The binder covers a helix and the glycine-rich loop that follows it on its target, a Cyanovirin-N domain-containing protein from Dikarya.

Target sequence: MLFLVSALAAPLSLRTETVSNVTCTDSSVTLDTHETDVALLQICGGISGSIEFCQGNPTTTTGTDGGSQFTITPVEKGATINISKGRWEQGIKAVAATCGQNKPFTATFTGGASTGDVNVALTQV

Starting minibinder, 85 residues: QEYIRRSVTVNGKTYSYNLPVSGKNIIVSVKEVMDNILFFKFHVRLKSGRYVDYFYYVSARKSKAEIEKKVQAILDSVVKAAGLN

The predicted pose of the binder on its target:
């Protein structure tokens, strides 16, 4: 009887989907790889640490180089960014499977905030 | 005033730095970490006396002037984040 319904009594269960609300905002554009890579490295980079540990607990972060800009904003107001490298890579991979590599997009990545999810955008600027 | 200097270059090498102008206790270093990507480290002594490092990546595919403008903006952000303004 008492069985693993106890999985329901277990601590927080992880959600299985990596991304949601994926929008390919301009399929005719392919952003430059170098500029997009630098933009990525600048996320959380203005505050020491990796994307996994946005030091300073920012409530938004932007990385920009040339025509490429990444922006991360928690879905829940007041939450701070806390996305792991692995979660980020899975999200980017899932978006690329939908929109193509280095294509502008908006999407929601599962997790990655102190509470809840993050909205991620790659935009042409 | 205290500092300025600067530099860059990249494929012919160079780099340099120094920068802060307003007597901030910040040591700036720079190196190339990947093809045409510069890595800046801002080693900051906080008012508390503790030290903290800030890291920024900057494309080297820009002009010297564009890189200097970016690095100045980064310094301004570091100063604000460290509570030194």
């Amino acid at each position: 009887m008492l069985f693993l319904v106890s999985a329901l009594a277990a601590p927080l269960s992880l959600r299985t989907e990596t991304v949601s609300n994926v929008t390919c905002t301009d399929s005719s554009v392919t952003l430059d790889t170098h500029e997009t890579d630098v933009a990525l490295l600048q996320i959380c980079g203005g505050i020491s640490g990796s994307i996994e540990f946005c030091q300073g607990n920012p409530t938004t972060t932007t990385g920009t180089d040339g025509g490429s800009q990444f922006t991360i904003t928690p879905v829940e107001k007041g939450a701070t960014i806390n996305i792991s490298k692995g979660r980020w890579e899975q999200g980017i991979k899932a978006v690329a499977a939908t929109c193509g590599q280095n294509k502008p997009f908006t999407a929601t990545f599962t997790g990655g905030a102190s509470t809840g999810d993050v909205n991620v955008a790659l935009t042409q600027v | 005033q205290e500092y300025i200097r600067r530099s860059v270059t990249v494929n012919g090498k160079t780099y340099s730095y120094n920068l802060p102008v307003s007597g901030k206790n910040i040591i700036v270093s720079v190196k190339e970490v990947m093809d045409n990507i510069l890595f800046f480290k801002f080693h900051v002594r906080l008012k508390s006396g503790r030290y903290v490092d800030y890291f920024y990546y900057v494309s080297a595919r820009k002009s010297k002037a564009e890189i200097e403008k970016k690095v100045q903006a980064i310094l301004d952000s570091v100063v604000k984040a460290a509570g030194l303004n």

Met34, Ile37, Tyr57, Ser59 and Arg61 of the binder lie along the target helix, which presents His34, Val38, Leu41 and Gln42. The binder's Tyr54, Phe55 and Tyr56 meet the target loop from Gly45 to Ser48. Structures and binding changes alike come from a model's predictions, not from measurement. Each candidate is made by editing the parent, the best binder so far.

Asp53Ser leaves predicted binding about level with the parent's. On the binder's fifth strand, the aspartate only grazes target Ser48, and serine finds no lasting partner. Binder Tyr56 loses its hydrogen bond to the backbone of target Gly46, apparently at little cost. The edit is not kept.

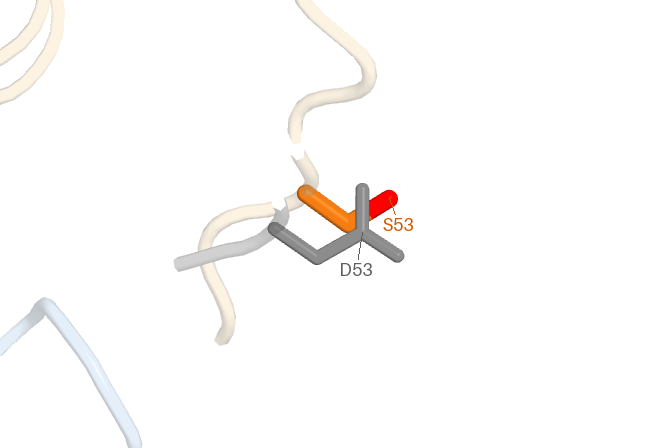
Asp53Ser, with the old side chain gray and the new one orange; target residues, blue in close-ups, are too distant to appear. Throughout, dashed lines are the polar contacts of just the one model drawn; a bond that most other predictions lack is treated as absent in the text.

The predicted effect of Asn36Ile, Tyr57Thr and Arg61Glu is a large reduction in binding, with no reliable placement of the binder. Threonine removes the ring that rests on target Leu41, and glutamate puts a negative charge where arginine pairs with target Asp32. Either could contribute, and the parent stays.

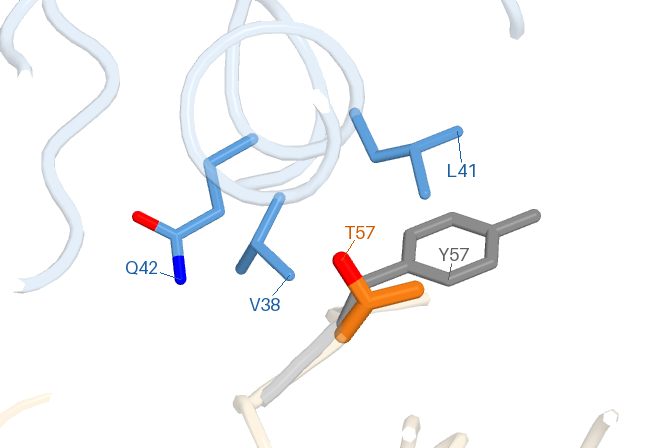
Tyr57Thr, overlaid on the parent's pose, with target Val38, Leu41 and Gln42.

What Met34Trp, Ile37Trp and Ser59Tyr do to modelled binding is weaken it greatly. The original side chains fit against His34, Val38 and Leu41 of the target helix. Bulky aromatic replacements may crowd that surface, although the complex is too uncertain to show how.

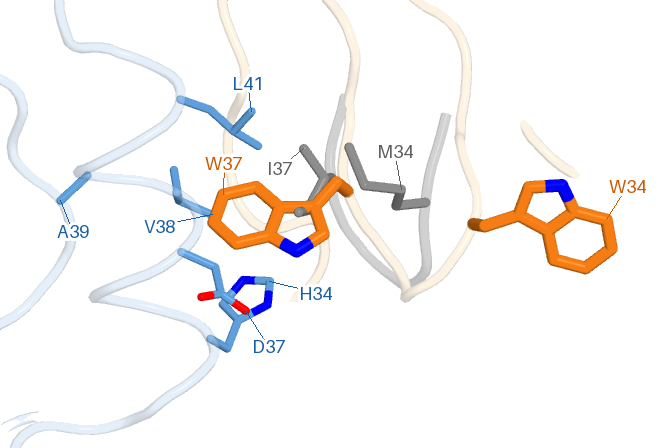
Ile37Trp and Met34Trp, overlaid on the parent's pose, with target His34, Asp37, Val38, Ala39 and Leu41.

The Ile37Tyr variant shows far poorer predicted binding. Isoleucine, on the fourth strand, nestles among target His34, Val38 and Leu41, and this edit alone leaves the binder without a dependable position. A long, flat ring with a polar tip probably fits badly where a compact, branched group sits.

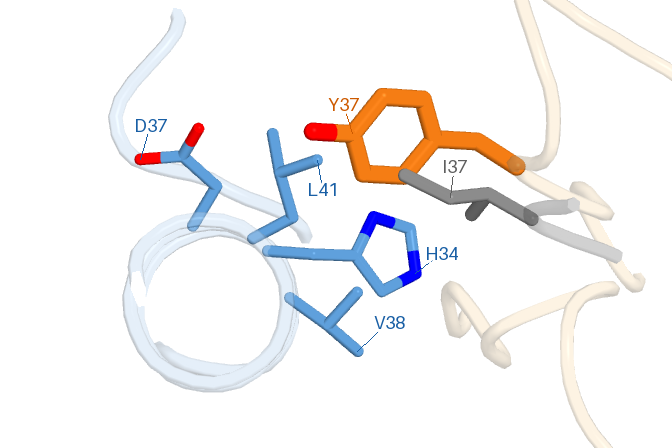
Ile37Tyr with target His34, Asp37, Val38 and Leu41.

Lys70His is a predicted regression from the parent. From the binder's first helix, lysine brushes target Gln42 and Thr64, while the shorter histidine reaches only Gln42. Binder Tyr56 also loses its contacts with target Gly46, but these small changes do not clearly explain the decline.

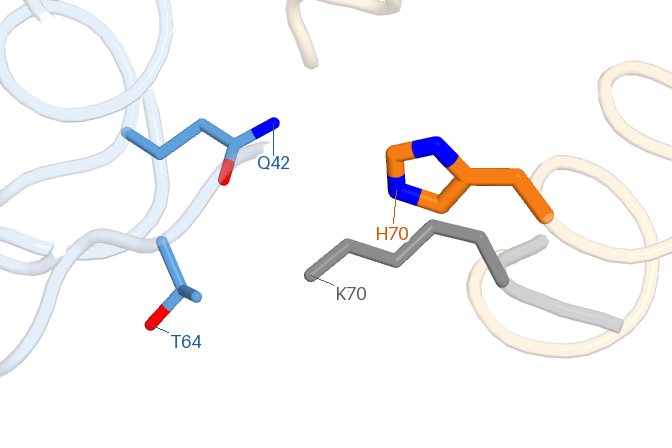
Lys70His with target Gln42 and Thr64.

The effect of Asp53Leu, Tyr57Glu and Arg61Lys on computed binding is a steep reduction, and no trustworthy complex emerges. Glutamate at 57 is a plausible cause, since it offers a charge to the target's nonpolar Leu41 in place of a ring, but the edits are not separated here.

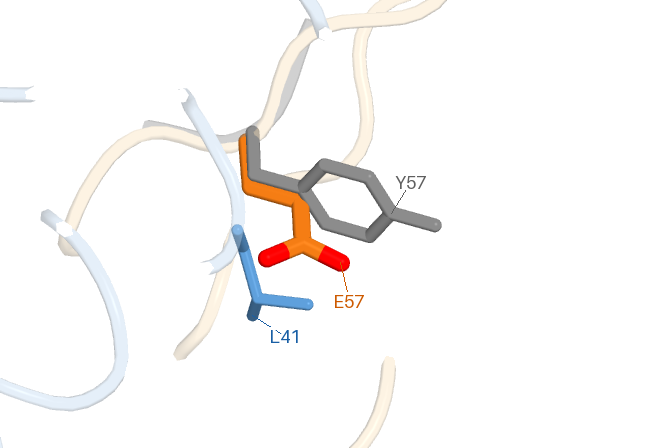
Tyr57Glu, overlaid on the parent's pose, with target Leu41.

Together, Ile37Phe, Tyr54Leu and Lys70Gly weaken predicted binding severely, leaving the binder's placement unresolved. Phenylalanine may crowd the target helix, leucine replaces the ring lying against target Ile47, and glycine may loosen the binder's own helix. The share of each is unknown.

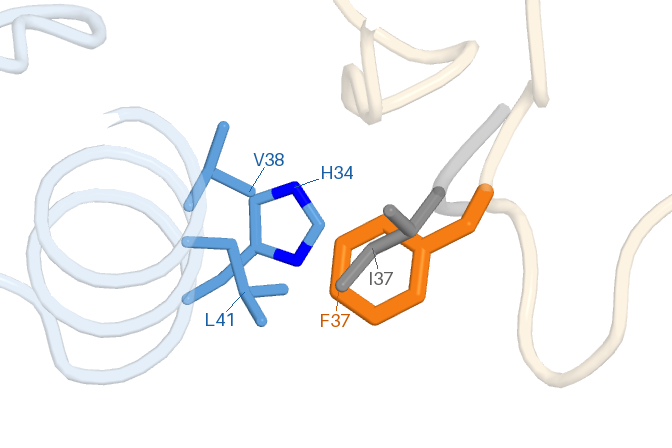
Ile37Phe, overlaid on the parent's pose, with target His34, Val38 and Leu41.

The Ile37His variant shows much poorer modelled binding and no settled arrangement on the target. Histidine is smaller than tyrosine but still flat and polar. This suggests that the patch around target Val38 and Leu41 selects for shape and nonpolar character as well as size.

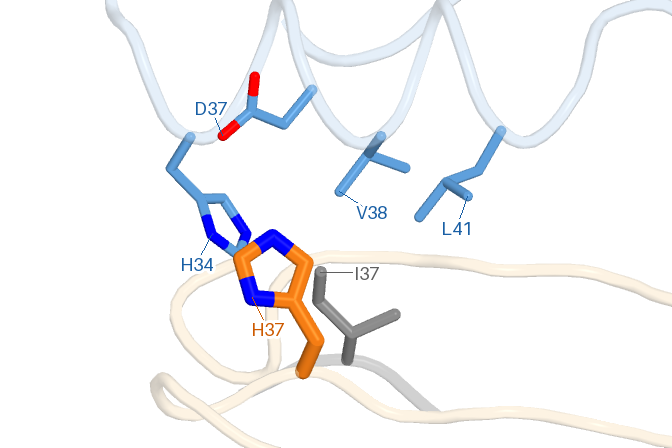
Ile37His, overlaid on the parent's pose, with target His34, Asp37, Val38 and Leu41.

With Tyr56Glu, Tyr57Arg and Lys62Gln, expected binding falls far below the parent's. In the parent, Tyr56 covers target Gly45 and Gly46, and Tyr57 covers target Leu41. Exchanging both rings for flexible, charged side chains plausibly spoils this packing, though the new contacts cannot be reliably assigned.

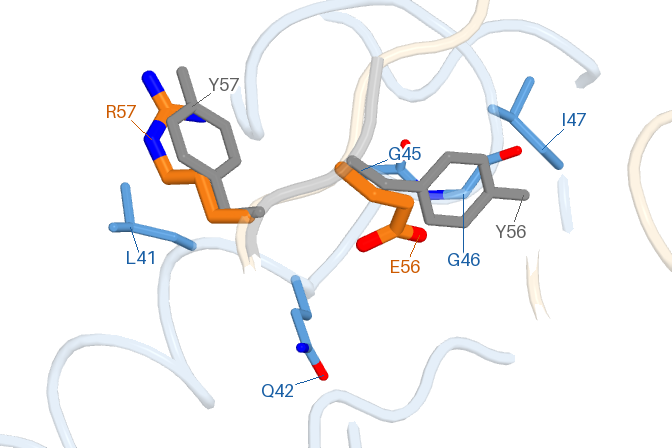
Tyr57Arg and Tyr56Glu, overlaid on the parent's pose, with target Leu41, Gln42, Gly45, Gly46 and Ile47.

The predicted effect of Asn36Leu, Ser59Lys and Lys70Asn is a large loss of binding, without a credible pose. Of the original residues, only Ser59 is closely engaged, hydrogen bonding to target His34 and fitting against it and Val38. Lysine may be too long for that space, but the other edits could also matter.

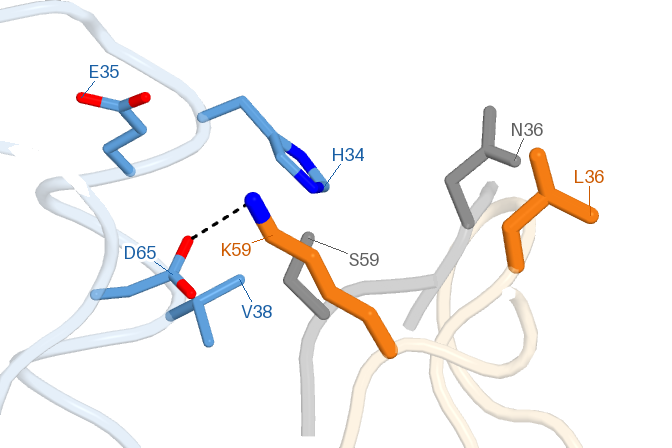
Ser59Lys and Asn36Leu with target His34, Glu35, Val38 and Asp65.

What Asp35Glu does to predicted binding is leave it much as it is. Either acid in this binder loop merely skims target His34. Elsewhere, the backbone of binder Asp53 gains a hydrogen bond to target Gln55, and Tyr57 replaces Tyr56 against target Gly46. The exchanges appear roughly neutral, and the parent is retained.

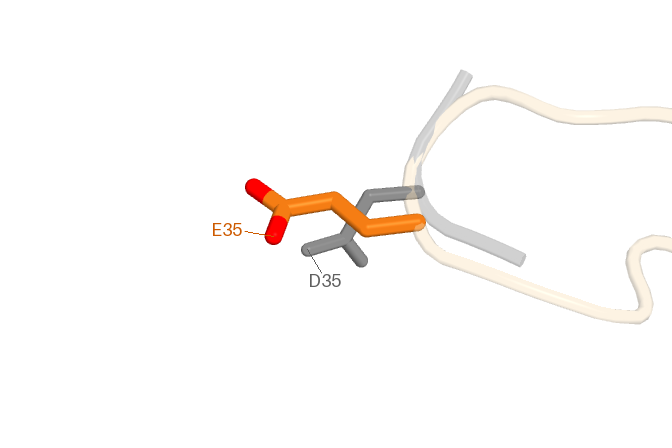
Asp35Glu, with no target residue near enough to draw.

The Arg61Lys variant shows better predicted binding and becomes the parent. Lysine keeps this loop position against target His34 but lacks arginine's salt bridge to target Asp32, and binder Tyr56 lets go of target Gly45 and Gly46. These losses do not explain the gain, although they suggest that those contacts are dispensable.

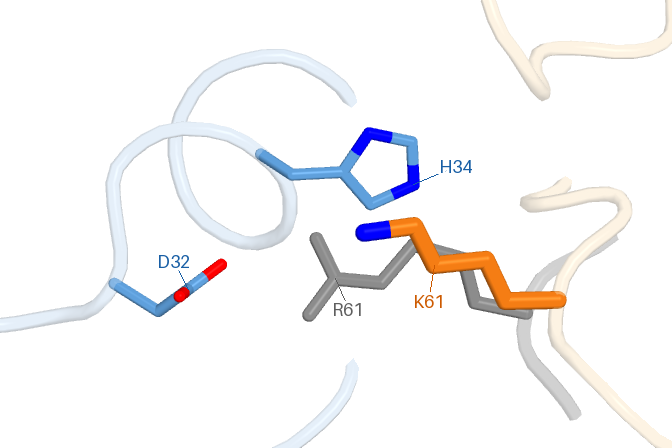
Arg61Lys with target Asp32 and His34.

Asn36Thr, Ile37Tyr and Asp53Thr bring a large predicted regression, with no convincing docked structure. The parent's Asp53 bonds to target Gln55 through its backbone, which threonine could in principle also do. Tyrosine at 37, already damaging by itself beside the target helix, is the likeliest cause.

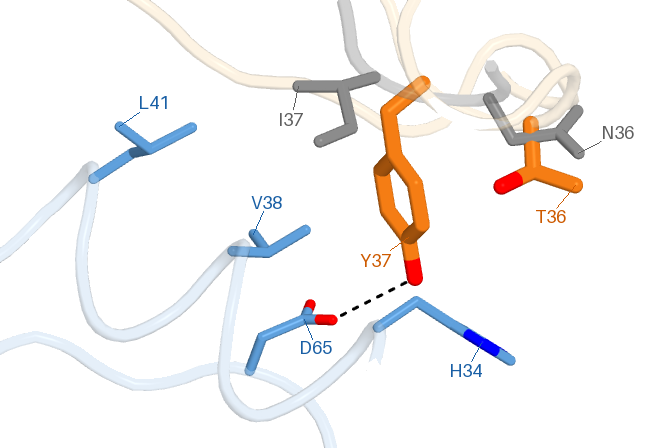
Ile37Tyr and Asn36Thr with target His34, Val38, Leu41 and Asp65.

The effect of Phe39Glu, Lys61Arg and Ile74Arg on predicted binding is a large improvement, and all three pass into the new parent. Neither Phe39 nor Ile74 holds a steady contact with the target. Now Glu39, on the fourth strand, hydrogen bonds to target Ser50, and Arg74 reaches from the binder's helix to brush target Gly45 and Gln55. The restored Arg61 stays against target His34.

Binder Phe55 also moves from target Ser48 to Ser50 and Ile51, and binder Ile37 adds target Asp37 to its neighbours. A closer fit to the target loop may underlie the gain, but no single edit can claim it.

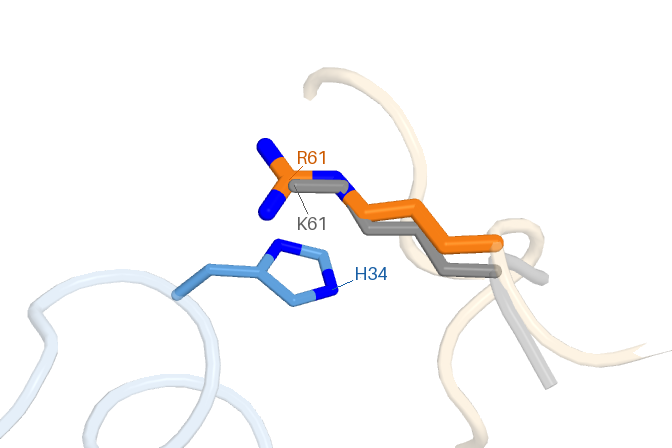
Lys61Arg with target His34.

What Tyr54Phe does to computed binding is weaken it sharply. The ring still lies against target Gln55, yet binder Glu39 loses its bond to target Ser50, and Phe55 leaves target Ser50 and Ile51. Only a hydroxyl is removed, so that group may support the arrangement indirectly.

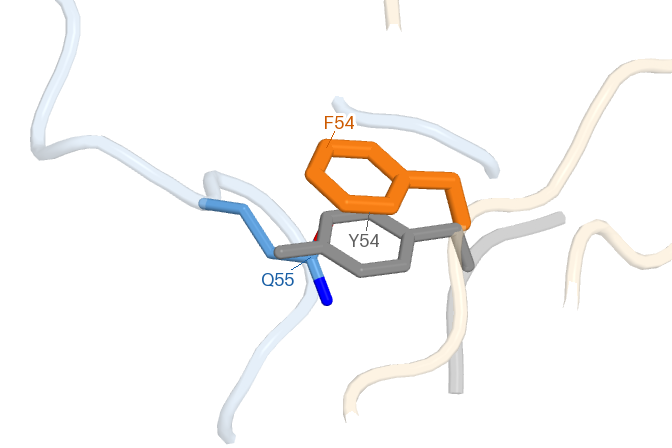
Tyr54Phe with target Gln55.

The Glu39Pro variant shows far poorer predicted binding. Proline makes no lasting contact, and the hydrogen bond to target Ser50 disappears. Binder Ile37, Asp53 and Phe55 also lose contacts with target Asp37, Gln55 and Ser50, respectively. Because proline can distort a strand, the decline may reflect more than the missing carboxylate.

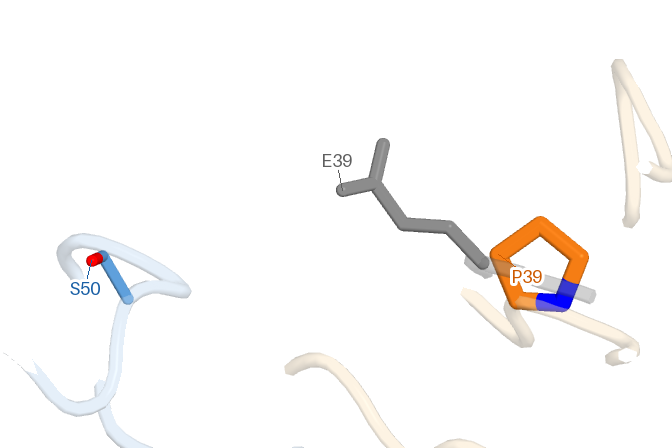
Glu39Pro with target Ser50.

Met34Lys puts modelled binding far behind the parent's. Methionine, on the third strand, touches target Asp37 and Leu41 only lightly, and lysine holds neither. The binder shifts, with Glu39, Phe55 and Tyr57 all losing contacts to target Ser50. Even a marginal nonpolar residue may therefore help to seat the sheet.

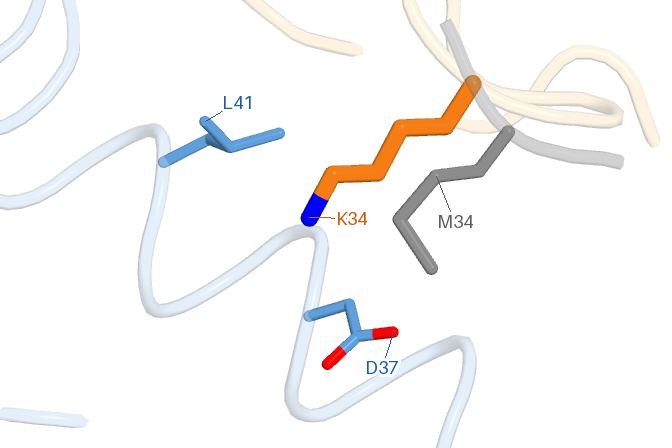
Met34Lys with target Asp37 and Leu41.

The predicted effect of Ile37Gln is a large reduction in binding, and the pose becomes uncertain. The parent's isoleucine lies among target His34, Asp37, Val38 and Leu41. Glutamine has no bulky ring, which strengthens the inference that this site needs a branched, nonpolar surface.

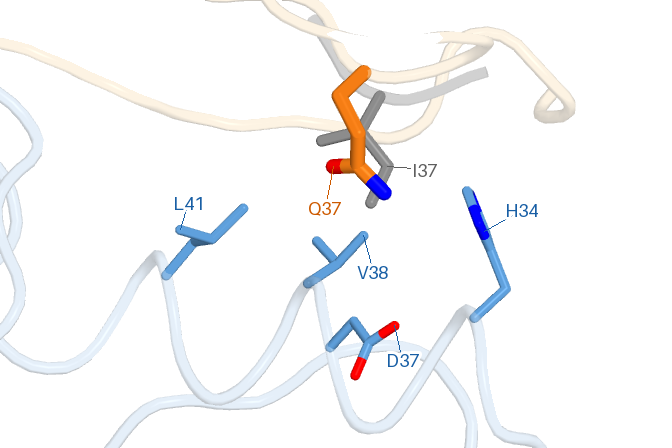
Ile37Gln with target His34, Asp37, Val38 and Leu41.

What Ile37Arg, Val52His and Phe55Ser do to expected binding is weaken it greatly, leaving no well-defined complex. Arginine brings length and charge to the nonpolar patch on the target helix, while serine removes the ring covering target Ser50 and Ile51. Binder Val52 only grazes target Gln55, but its share cannot be separated.

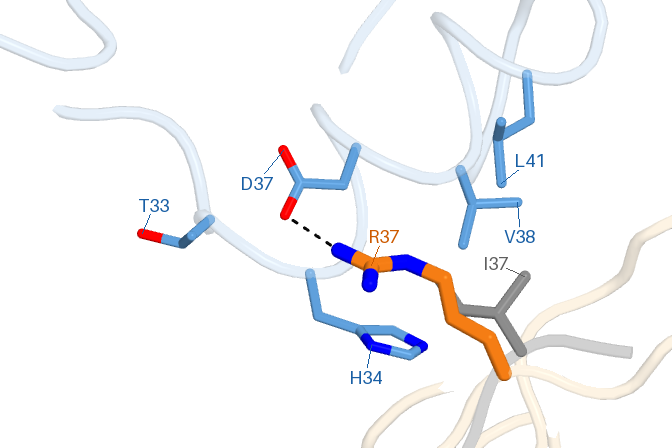
Ile37Arg with target Thr33, His34, Asp37, Val38 and Leu41.

The best design overall is the candidate made with Phe39Glu, Lys61Arg and Ile74Arg, predicted to bind far better than the start through a confidently modelled interface. Since position 61 returns to arginine, its net edits are Phe39Glu and Ile74Arg.

Final sequence: QEYIRRSVTVNGKTYSYNLPVSGKNIIVSVKEVMDNILEFKFHVRLKSGRYVDYFYYVSARKSKAEIEKKVQARLDSVVKAAGLN

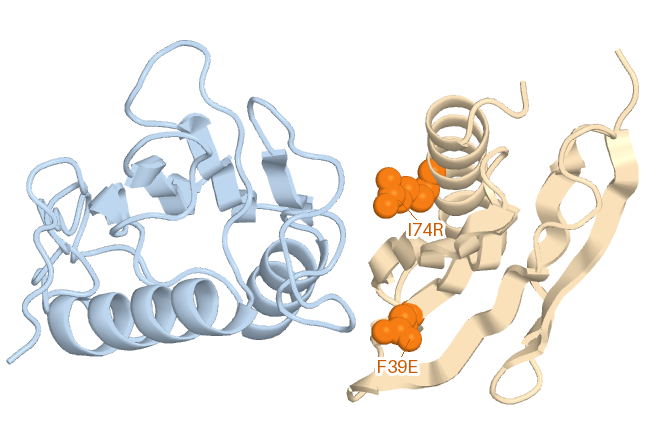
The final complex, with the target pale blue, the binder pale orange and the changed side chains, Glu39 and Arg74, as orange spheres.

The predictions favor a binder whose fourth and fifth strands span both the target's helix and its adjoining loop. Against the helix, they favor compact, nonpolar Ile37, the ring of Tyr57 over target Leu41, and small Ser59 hydrogen bonded to target His34, although positions 57 and 59 are tested only alongside other edits. Against the loop, they favor Glu39 as a hydrogen bond partner for target Ser50, in company with Arg74, together with aromatic Phe55 over target Ser50 and Ile51 and a Tyr54 that keeps its hydroxyl. The backbones of binder Asp53 and Tyr57 bond to target Gln55 and Gln42. At the rim, a basic residue at 61 rests on target His34, and binder Lys62 pairs with target Asp65.

In the binder, the predictions disfavor rings or polar groups at 37, proline at 39, phenylalanine at 54, lysine at 34 and, less severely, histidine at 70. The combined edits also caution against charge at 57 and bulk at 59.